Scientist: The target is a GAF domain-containing protein from Cronobacter: MKFPGLPENEEERLQSLYMMDLLDTRDDERFERLTRLAKKLFQVPIALISLLDRDRQWLLACQGLNERETSRNVSFCGHAILQKGPFIVNDARQDERFYDNPLVTGEPYIRFYAGYP

The starting antibody Fv, numbered sequentially along each chain, is: VH: QVQLQQSGAELVKPGASVKLSCKASGYEFDVYGMQWVKQRPGQGLEWIGEIVFFFGRANYNQKFKGKATLTVDTSSSTAYMQLSSLTSEDSAVYYCANRYGDPSYWGQGTTLTVSS VL: DVVMTQTPLSLPVSLGDQASISCRSSQSLDEDGVIILLHWYLQKPGQSPKLLIYKVSERASGVPDRFSGSGSGTDFTLKISRVEAEDLGVYFCSQHFDGSLTFGGGTKLEIK

The predicted pose of the binder on its target:
């Protein structure tokens, strides 16, 4: 498993994130509605909106998982924020970054990931 | 310098429970999680289960469901395995390990002896 | 569950011999081009297992190049080109497929 690096503007990114004051918030219908819609439209088992803190991923809105946060290093979204366009993993079991990731080898057995930062 | 330091040998009576520990240092404990393996004397390795810390969930070999309970204390980087209703079949060396493959780290093993 | 059958159970050798150890799975491990989580370990007497080879053929850090792994489908092989005294012990293969992790029964490499 390969850990995501840090984006070039990490400290600026974190300052903007903290100014939003959304970390550790949940059950906001504005965001939850978007994840319900995404799950239905794309016919996927999991849809989420996440915030990447310094060391953790906070799940601001989430359909298909019961947890509200993960480690940043285990997250697919941690890799997605390193680029400006869509980040797509067609089969995590064939990807050198993710093939042995606990989210791939165990529940929820992630195979396909698509994220937009 | 990664280390997995396991608790010392245990001598317990049949029917009791025991809690074994595995303290991690020098690696990404909260990402890699912890695996547990049983080895009876002169025999092979048998996977018990794993615990992944960010979900707080364990995944068990079916054979060990009801026998083993895996937990973690992330503040101390320590994984625990409780074995219940001990019988002589539970006498073995128990290892903790990170995820299998590279990187690979194993504890030194804990010998459990179940004897009347 | 995937069953791993390891042969031989005991492999007596003279120092300097080539050794070959087989591990066979009950079902194919390379379906759909997935990365094969087949690994090889050495356990010396009184010690924990130590990783030698991961992903079928990749040597772990610090493992001498006399160790090599190969295979596909259901058949996997560990080779030691020139056995040294430090290589003696019990060798295990392992696999992780679809949430299930299993080990081979072991092969004891010992002096004739």
């Amino acid at each position: 498993m390969k850990f995501p690096g840090l984006p070039e503007n990490e400290e600026e990114r974190l300052q903007s994130l903290y100014m939003m004051d959304l970390l550790d918030t949940r059950d906001d219908e504005r965001f939850e509605r978007l994840t319900r819609l995404a799950k239905k439209l794309f016919q996927v088992p999991i849809a989420l909106i996440s915030l990447l803190d310094r060391d953790r991923q906070w799940l601001l809105a989430c359909q298909g998982l019961n947890e509200r946060e993960t480690s940043r290093n285990v997250s697919f979204c941690g890799h997605a924020i390193l680029q400006k366009g869509p980040f797509i993993v067609n089969d995590a079991r064939q990807d050198e970054r993710f093939y042995d990731n606990p989210l791939v080898t165990g529940e929820p057995y992630i195979r396909f990931y698509a994220g937009y930062p | 310098q990664v280390q997995l330091q396991q608790s010392g040998a245990e001598l317990v009576k049949p029917g009791a429970s025991v809690k074994l520990s595995c303290k991690a240092s020098g690696y990404e404990f909260d990402v890699y999680g912890m695996q547990w393996v049983k080895q009876r004397p002169g025999q092979g390795l048998e996977w018990i289960g794993e615990i992944v810390f960010f979900f707080g969930r364990a995944n068990y070999n079916q054979k060990f469901k009801g026998k083993a309970t895996l937990t973690v204390d992330t503040s101390s980087s320590t994984a625990y395995m409780q074995l219940s209703s001990l019988t002589s079949e539970d006498s073995a060396v128990y290892y903790c390990a990170n995820r299998y493959g590279d990187p690979s780290y194993w504890g030194q093993g804990t010998t459990l002896t179940v004897s009347s | 569950d995937v069953v791993m059958t390891q042969t031989p159970l005991s492999l007596p050798v003279s120092l300097g011999d080539q050794a070959s150890i087989s591990c066979r799975s009950s079902q194919s491990l390379d379906e759909d081009g997935v990365i094969i989580l087949l690994h090889w370990y050495l356990q010396k007497p009184g010690q924990s297992p130590k990783l030698l080879i991961y992903k079928v053929s990749e040597r772990a850090s610090g493992v001498p190049d006399r160790f090599s792994g190969s295979g596909s489908g259901t058949d996997f092989t560990l080779k030691i080109s020139r056995v040294e005294a430090e290589d003696l012990g019990v060798y295990f293969c392992s696999q992780h497929f679809d949430g299930s992790l299993t080990f081979g029964g072991g092969t004891k490499l010992e002096i004739k």

Where does it sit?

Colleague: VH CDR-H1 covers the target's M1, F3 and V74, while CDR-H2 reaches E67, T70, P102 and L103. VL meets target R93, Q94, E96, Y99 and T105. All structures and binding changes here are computed, not measured. The parent is always the best design so far.

Scientist: The first candidate has VH F to L at position 54, F to V at 55 and R to K at 57. The phenylalanines share target L103, and the arginine pairs with E67. Can I order it without losing binding?

Colleague: No, predicted binding drops sharply, and no reliable pose emerges. Shrinking both rings while altering the salt bridge may remove too much support.

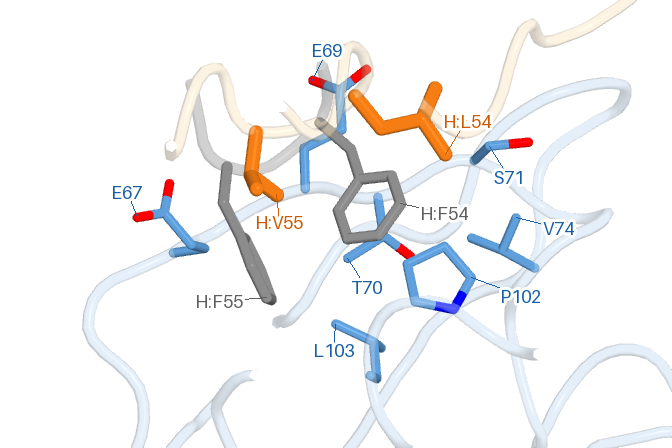
VH F54L and F55V near target E67, T70 and L103, with old side chains gray, new ones orange and target residues blue. Here and below, any dashes link polar atoms that lie close in one sampled model; only those that persist from model to model count as bonds in the text.

Scientist: Would VH E to R at position 28 and R to L at 57, with VL D to Q at 98, hurt its grip? The old residues respectively touch target F3, pair with E67 and graze Y109.

Colleague: Yes, modelled binding is far weaker, with no trustworthy pose. Leucine cannot form the salt bridge, one possible cause.

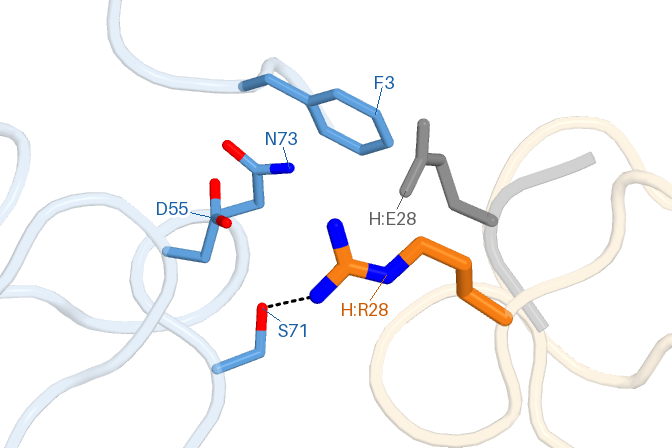
VH E28R near target F3, D55 and N73.

Scientist: Do VH Y to V at position 32 and G to D at 101 make it stickier? The tyrosine lies against target M1 and F3; the glycine has no lasting contact.

Colleague: Yes, it is predicted to be stickier and becomes the parent. Valine keeps both contacts and adds target N73, V74 and P102. The aspartate hydrogen-bonds to target Y99, despite the nearby negative D100. The smaller valine may let CDR-H1 settle closer, since VH F29 gains a backbone hydrogen bond to target N73.

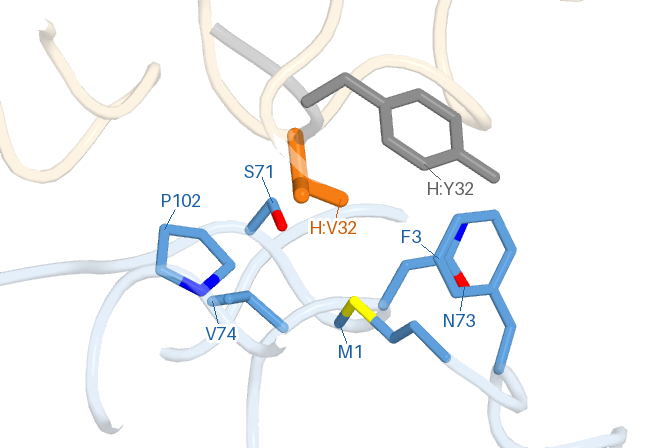
VH Y32V near target M1, F3, N73, V74 and P102.

Scientist: What do VH D to N at position 30, F to Y at 54 and F to M at 55 do to affinity? Currently the first touches target F3, the second R56 and E69 through S71, and the third a patch including L65, E67, T70 and L103.

Colleague: They raise predicted affinity, and all carry forward. Asparagine only brushes F3, tyrosine keeps the same neighbours, and methionine retains E67, T70 and L103. A hydroxyl may suit the polar surroundings of VH 54, but no replacement is tested alone.

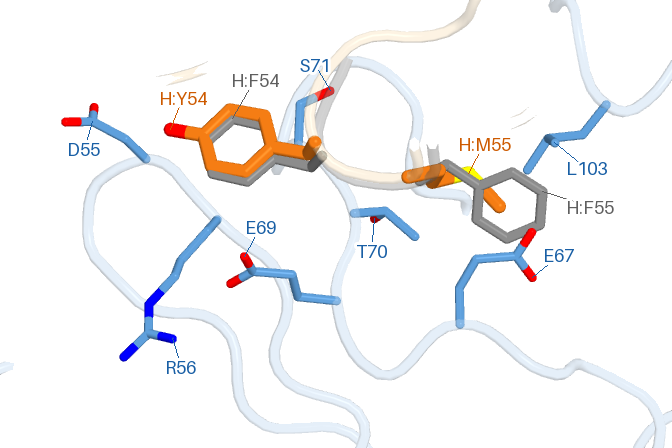
VH F54Y and F55M near target R56, E67, E69, T70 and L103.

Scientist: Take VH Y to H at position 27, which has no stable contact, and Y to R at 100, which rests on target F3. Is that worse than the parent?

Colleague: No, it is computed to be better, so both stay. Histidine makes no stable contact and arginine still meets F3, leaving the gain unexplained.

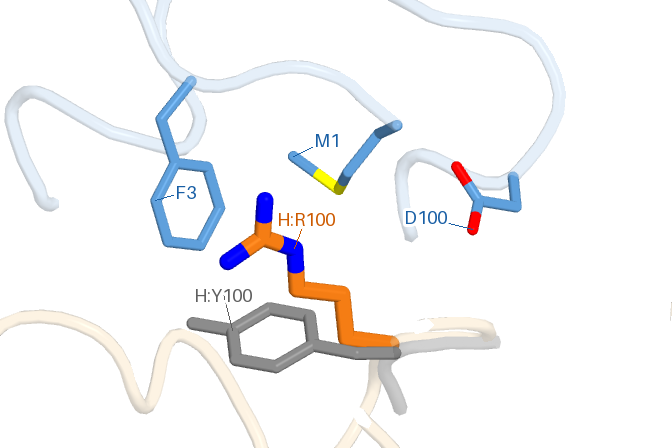
VH Y100R near target M1, F3 and D100.

Scientist: Can I safely order VH R to M at position 99 with VL K to F at 55? The arginine hydrogen-bonds to target T105 and the D100 backbone. The lysine pairs with E96 and touches Y99.

Colleague: No, expect much weaker binding. Methionine loses hold of the target, and phenylalanine keeps only Y99. Losing polar links on both chains together probably contributes.

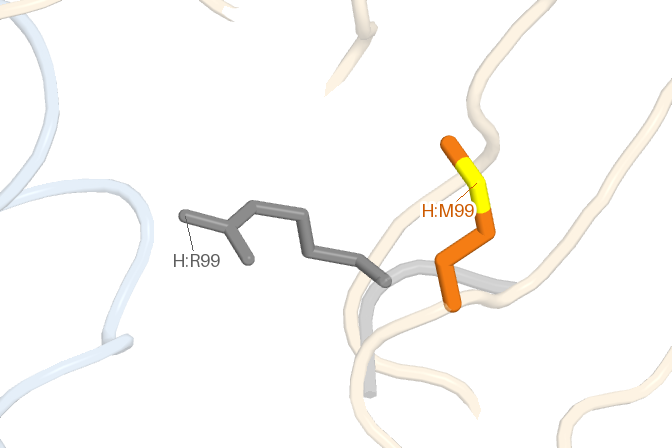
VH R99M, with the old binder overlaid on the new pose and no target residue near enough to draw.

Scientist: Would VH M to L at position 55 and R to H at 100 hurt its grip? Methionine touches target E67, T70 and L103; arginine touches F3.

Colleague: Yes, predicted binding weakens. Leucine keeps those neighbours, but histidine lets go of F3, perhaps for lack of reach. VH R99 also loses its bond to the target's D100 backbone.

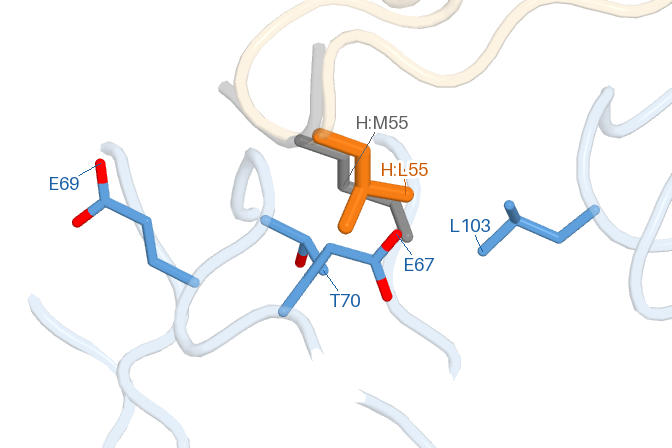
VH M55L near target E67, T70 and L103.

Scientist: Do VH F to H at position 29 and Y to R at 54 make it stickier? Phenylalanine touches target D55 and bonds to N73 through its backbone. Tyrosine lies along R56 and E69 through S71.

Colleague: No, it is modelled as about equally sticky, so the parent stands. Histidine keeps the N73 bond but loses D55. Arginine gains a salt bridge to E69, perhaps offset by repulsion from target R56.

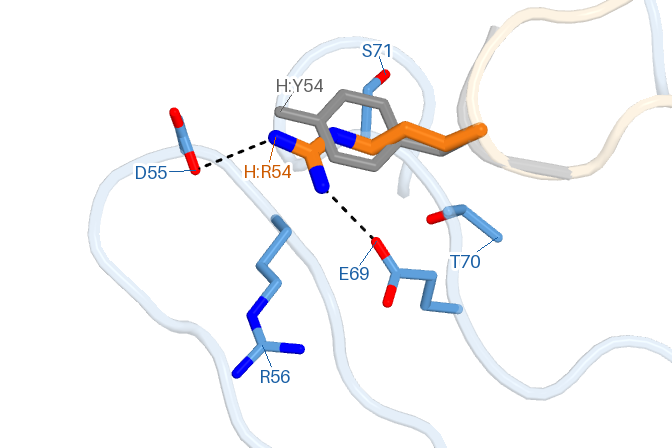
VH Y54R near target R56, E69, T70 and S71.

Scientist: What about affinity with VH F to H at position 29 again, plus VL I to K at 35? Isoleucine bonds backbone to backbone with target R93 and touches Q94, E96 and Y99.

Colleague: Predicted affinity holds steady, and neither is kept. The old contacts persist, and lysine adds a salt bridge to E96. Such a pair may barely repay the cost of shedding water.

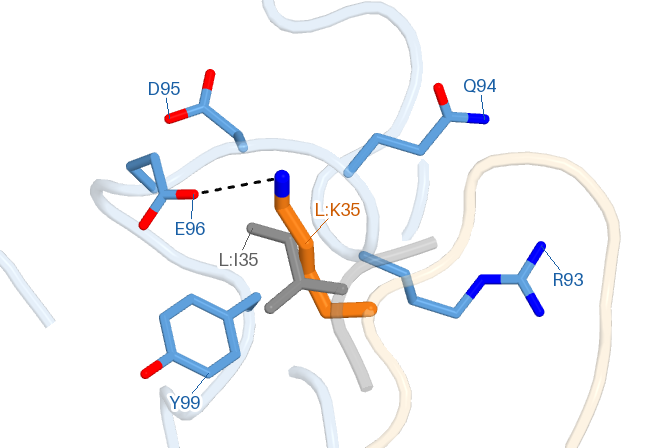
VL I35K near target R93, Q94, E96 and Y99.

Scientist: Consider VH Y to F at position 54, M to L at 55 and R to Q at 99. The first two cover the target around T70; arginine reaches D100, P102 and T105. Is this worse than the parent?

Colleague: Yes, it is predicted to be worse. Phenylalanine keeps its neighbours, leucine loses L103, and glutamine loses the D100 bond. Both candidates with leucine at VH 55 decline, hinting that flexible methionine fits better.

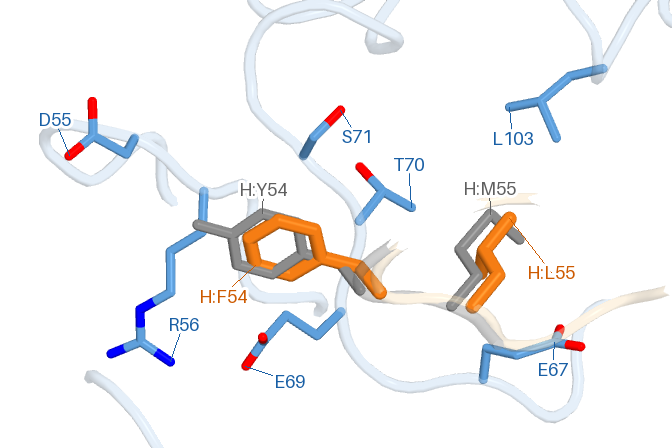
VH Y54F and M55L near target R56, E69, T70 and L103.

Scientist: Can I order VH F to M at position 29 with VL Y to R at 54 without losing binding? Phenylalanine meets target D55 and N73, while the framework tyrosine skims Y99.

Colleague: Yes, binding should hold steady, though the parent stays. Contacts are unchanged. VH 29 probably tolerates variety because its bond to N73 uses the backbone.

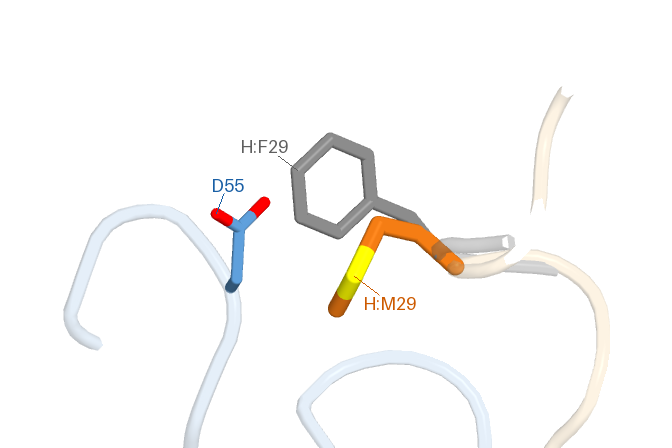
VH F29M near target D55.

Scientist: Would VH F to N at position 29, R to Q at 99 and P to A at 103 hurt its grip? The first two hold the contacts just described; proline has no persistent partner.

Colleague: No, predicted binding improves, making this the parent. Asparagine keeps the N73 bond, glutamine barely reaches target D100, and alanine stays clear. However, VH D101 gains a salt bridge to target K2 and a hydrogen bond to the M1 backbone. Removing proline may let CDR-H3 rearrange, and the arginine at VH 99 appears dispensable here.

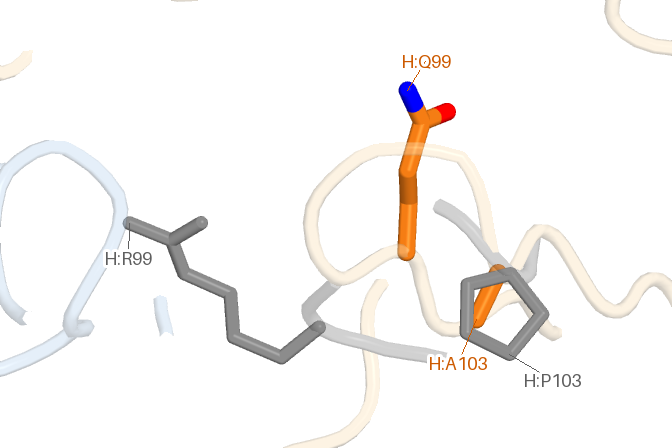
VH R99Q and P103A, with the old binder overlaid on the new pose and no target residue near enough to draw.

Scientist: Do VH N to L at position 30 and R to Y at 57, with VL H to Q at 96, make it stickier? The old residues respectively touch target F3, pair with E67 and touch T105.

Colleague: No, it is expected to be less sticky. The F3 and T105 contacts remain. Tyrosine packs against target L65, E67 and P108 and bonds to the N66 backbone, but that may not repay the lost salt bridge.

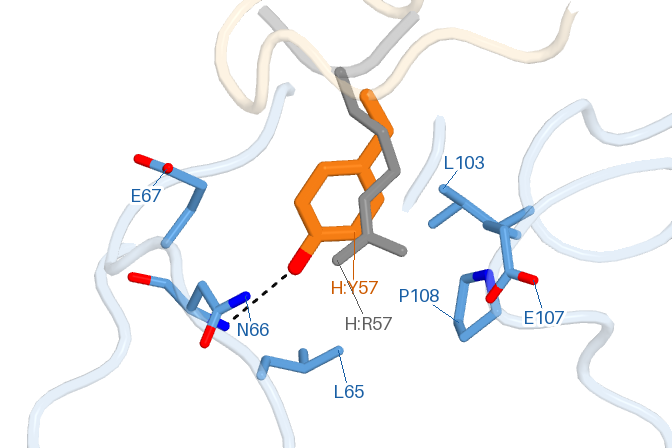
VH R57Y near target L65, N66, E67 and P108.

Scientist: What do VL I to S at position 35, K to V at 55 and G to H at 99 do to affinity? Isoleucine and glycine make backbone bonds to target R93 and T105 respectively; lysine pairs with E96.

Colleague: They lower predicted affinity. Serine and valine keep only target Y99, while histidine trades the T105 bond for one to Y109. Losing both backbone bonds and the salt bridge probably outweighs that addition.

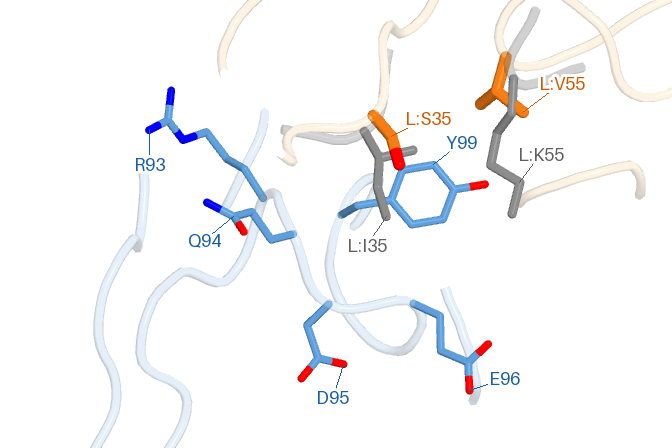
VL I35S and K55V near target R93, Q94, E96 and Y99.

Scientist: Which design is best overall?

Colleague: The one that adds VH N29, Q99 and A103 to the earlier gains. It is predicted to bind far better than the start, with a confidently modelled interface: VH: QVQLQQSGAELVKPGASVKLSCKASGHENNVVGMQWVKQRPGQGLEWIGEIVFYMGRANYNQKFKGKATLTVDTSSSTAYMQLSSLTSEDSAVYYCANQRDDASYWGQGTTLTVSS VL: DVVMTQTPLSLPVSLGDQASISCRSSQSLDEDGVIILLHWYLQKPGQSPKLLIYKVSERASGVPDRFSGSGSGTDFTLKISRVEAEDLGVYFCSQHFDGSLTFGGGTKLEIK

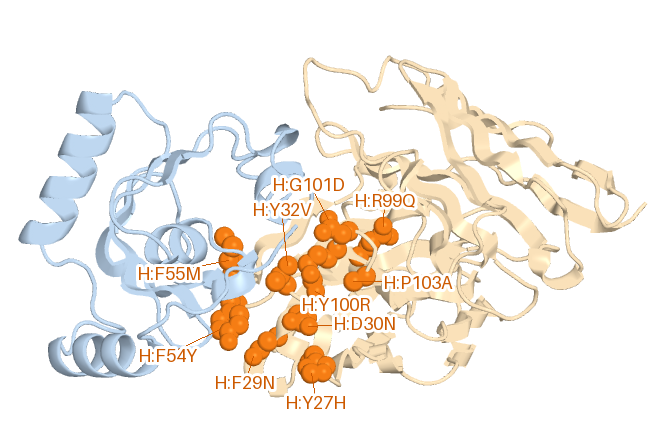
The final complex, with the target pale blue, the binder pale orange and changed side chains as orange spheres.

Scientist: So what does this target want?

Colleague: The predictions favor a compact valine at VH 32 against target F3, V74 and P102, with VH R100 also reaching F3. They favor a large side chain with a polar tip at VH 54, methionine at VH 55 against target L103, and aspartate at VH 101 near target K2 and Y99. VH 29 can vary, and VL 35 takes isoleucine or lysine, with their backbone bonds to target N73 and R93 intact.

They argue against shrinking VH 54 and 55 together, or replacing VH R57 or VL K55, which pair with target E67 and E96. Every such candidate fares worse, though always with other replacements present. Extra salt bridges from VH 54 or VL 35 bring no clear predicted gain.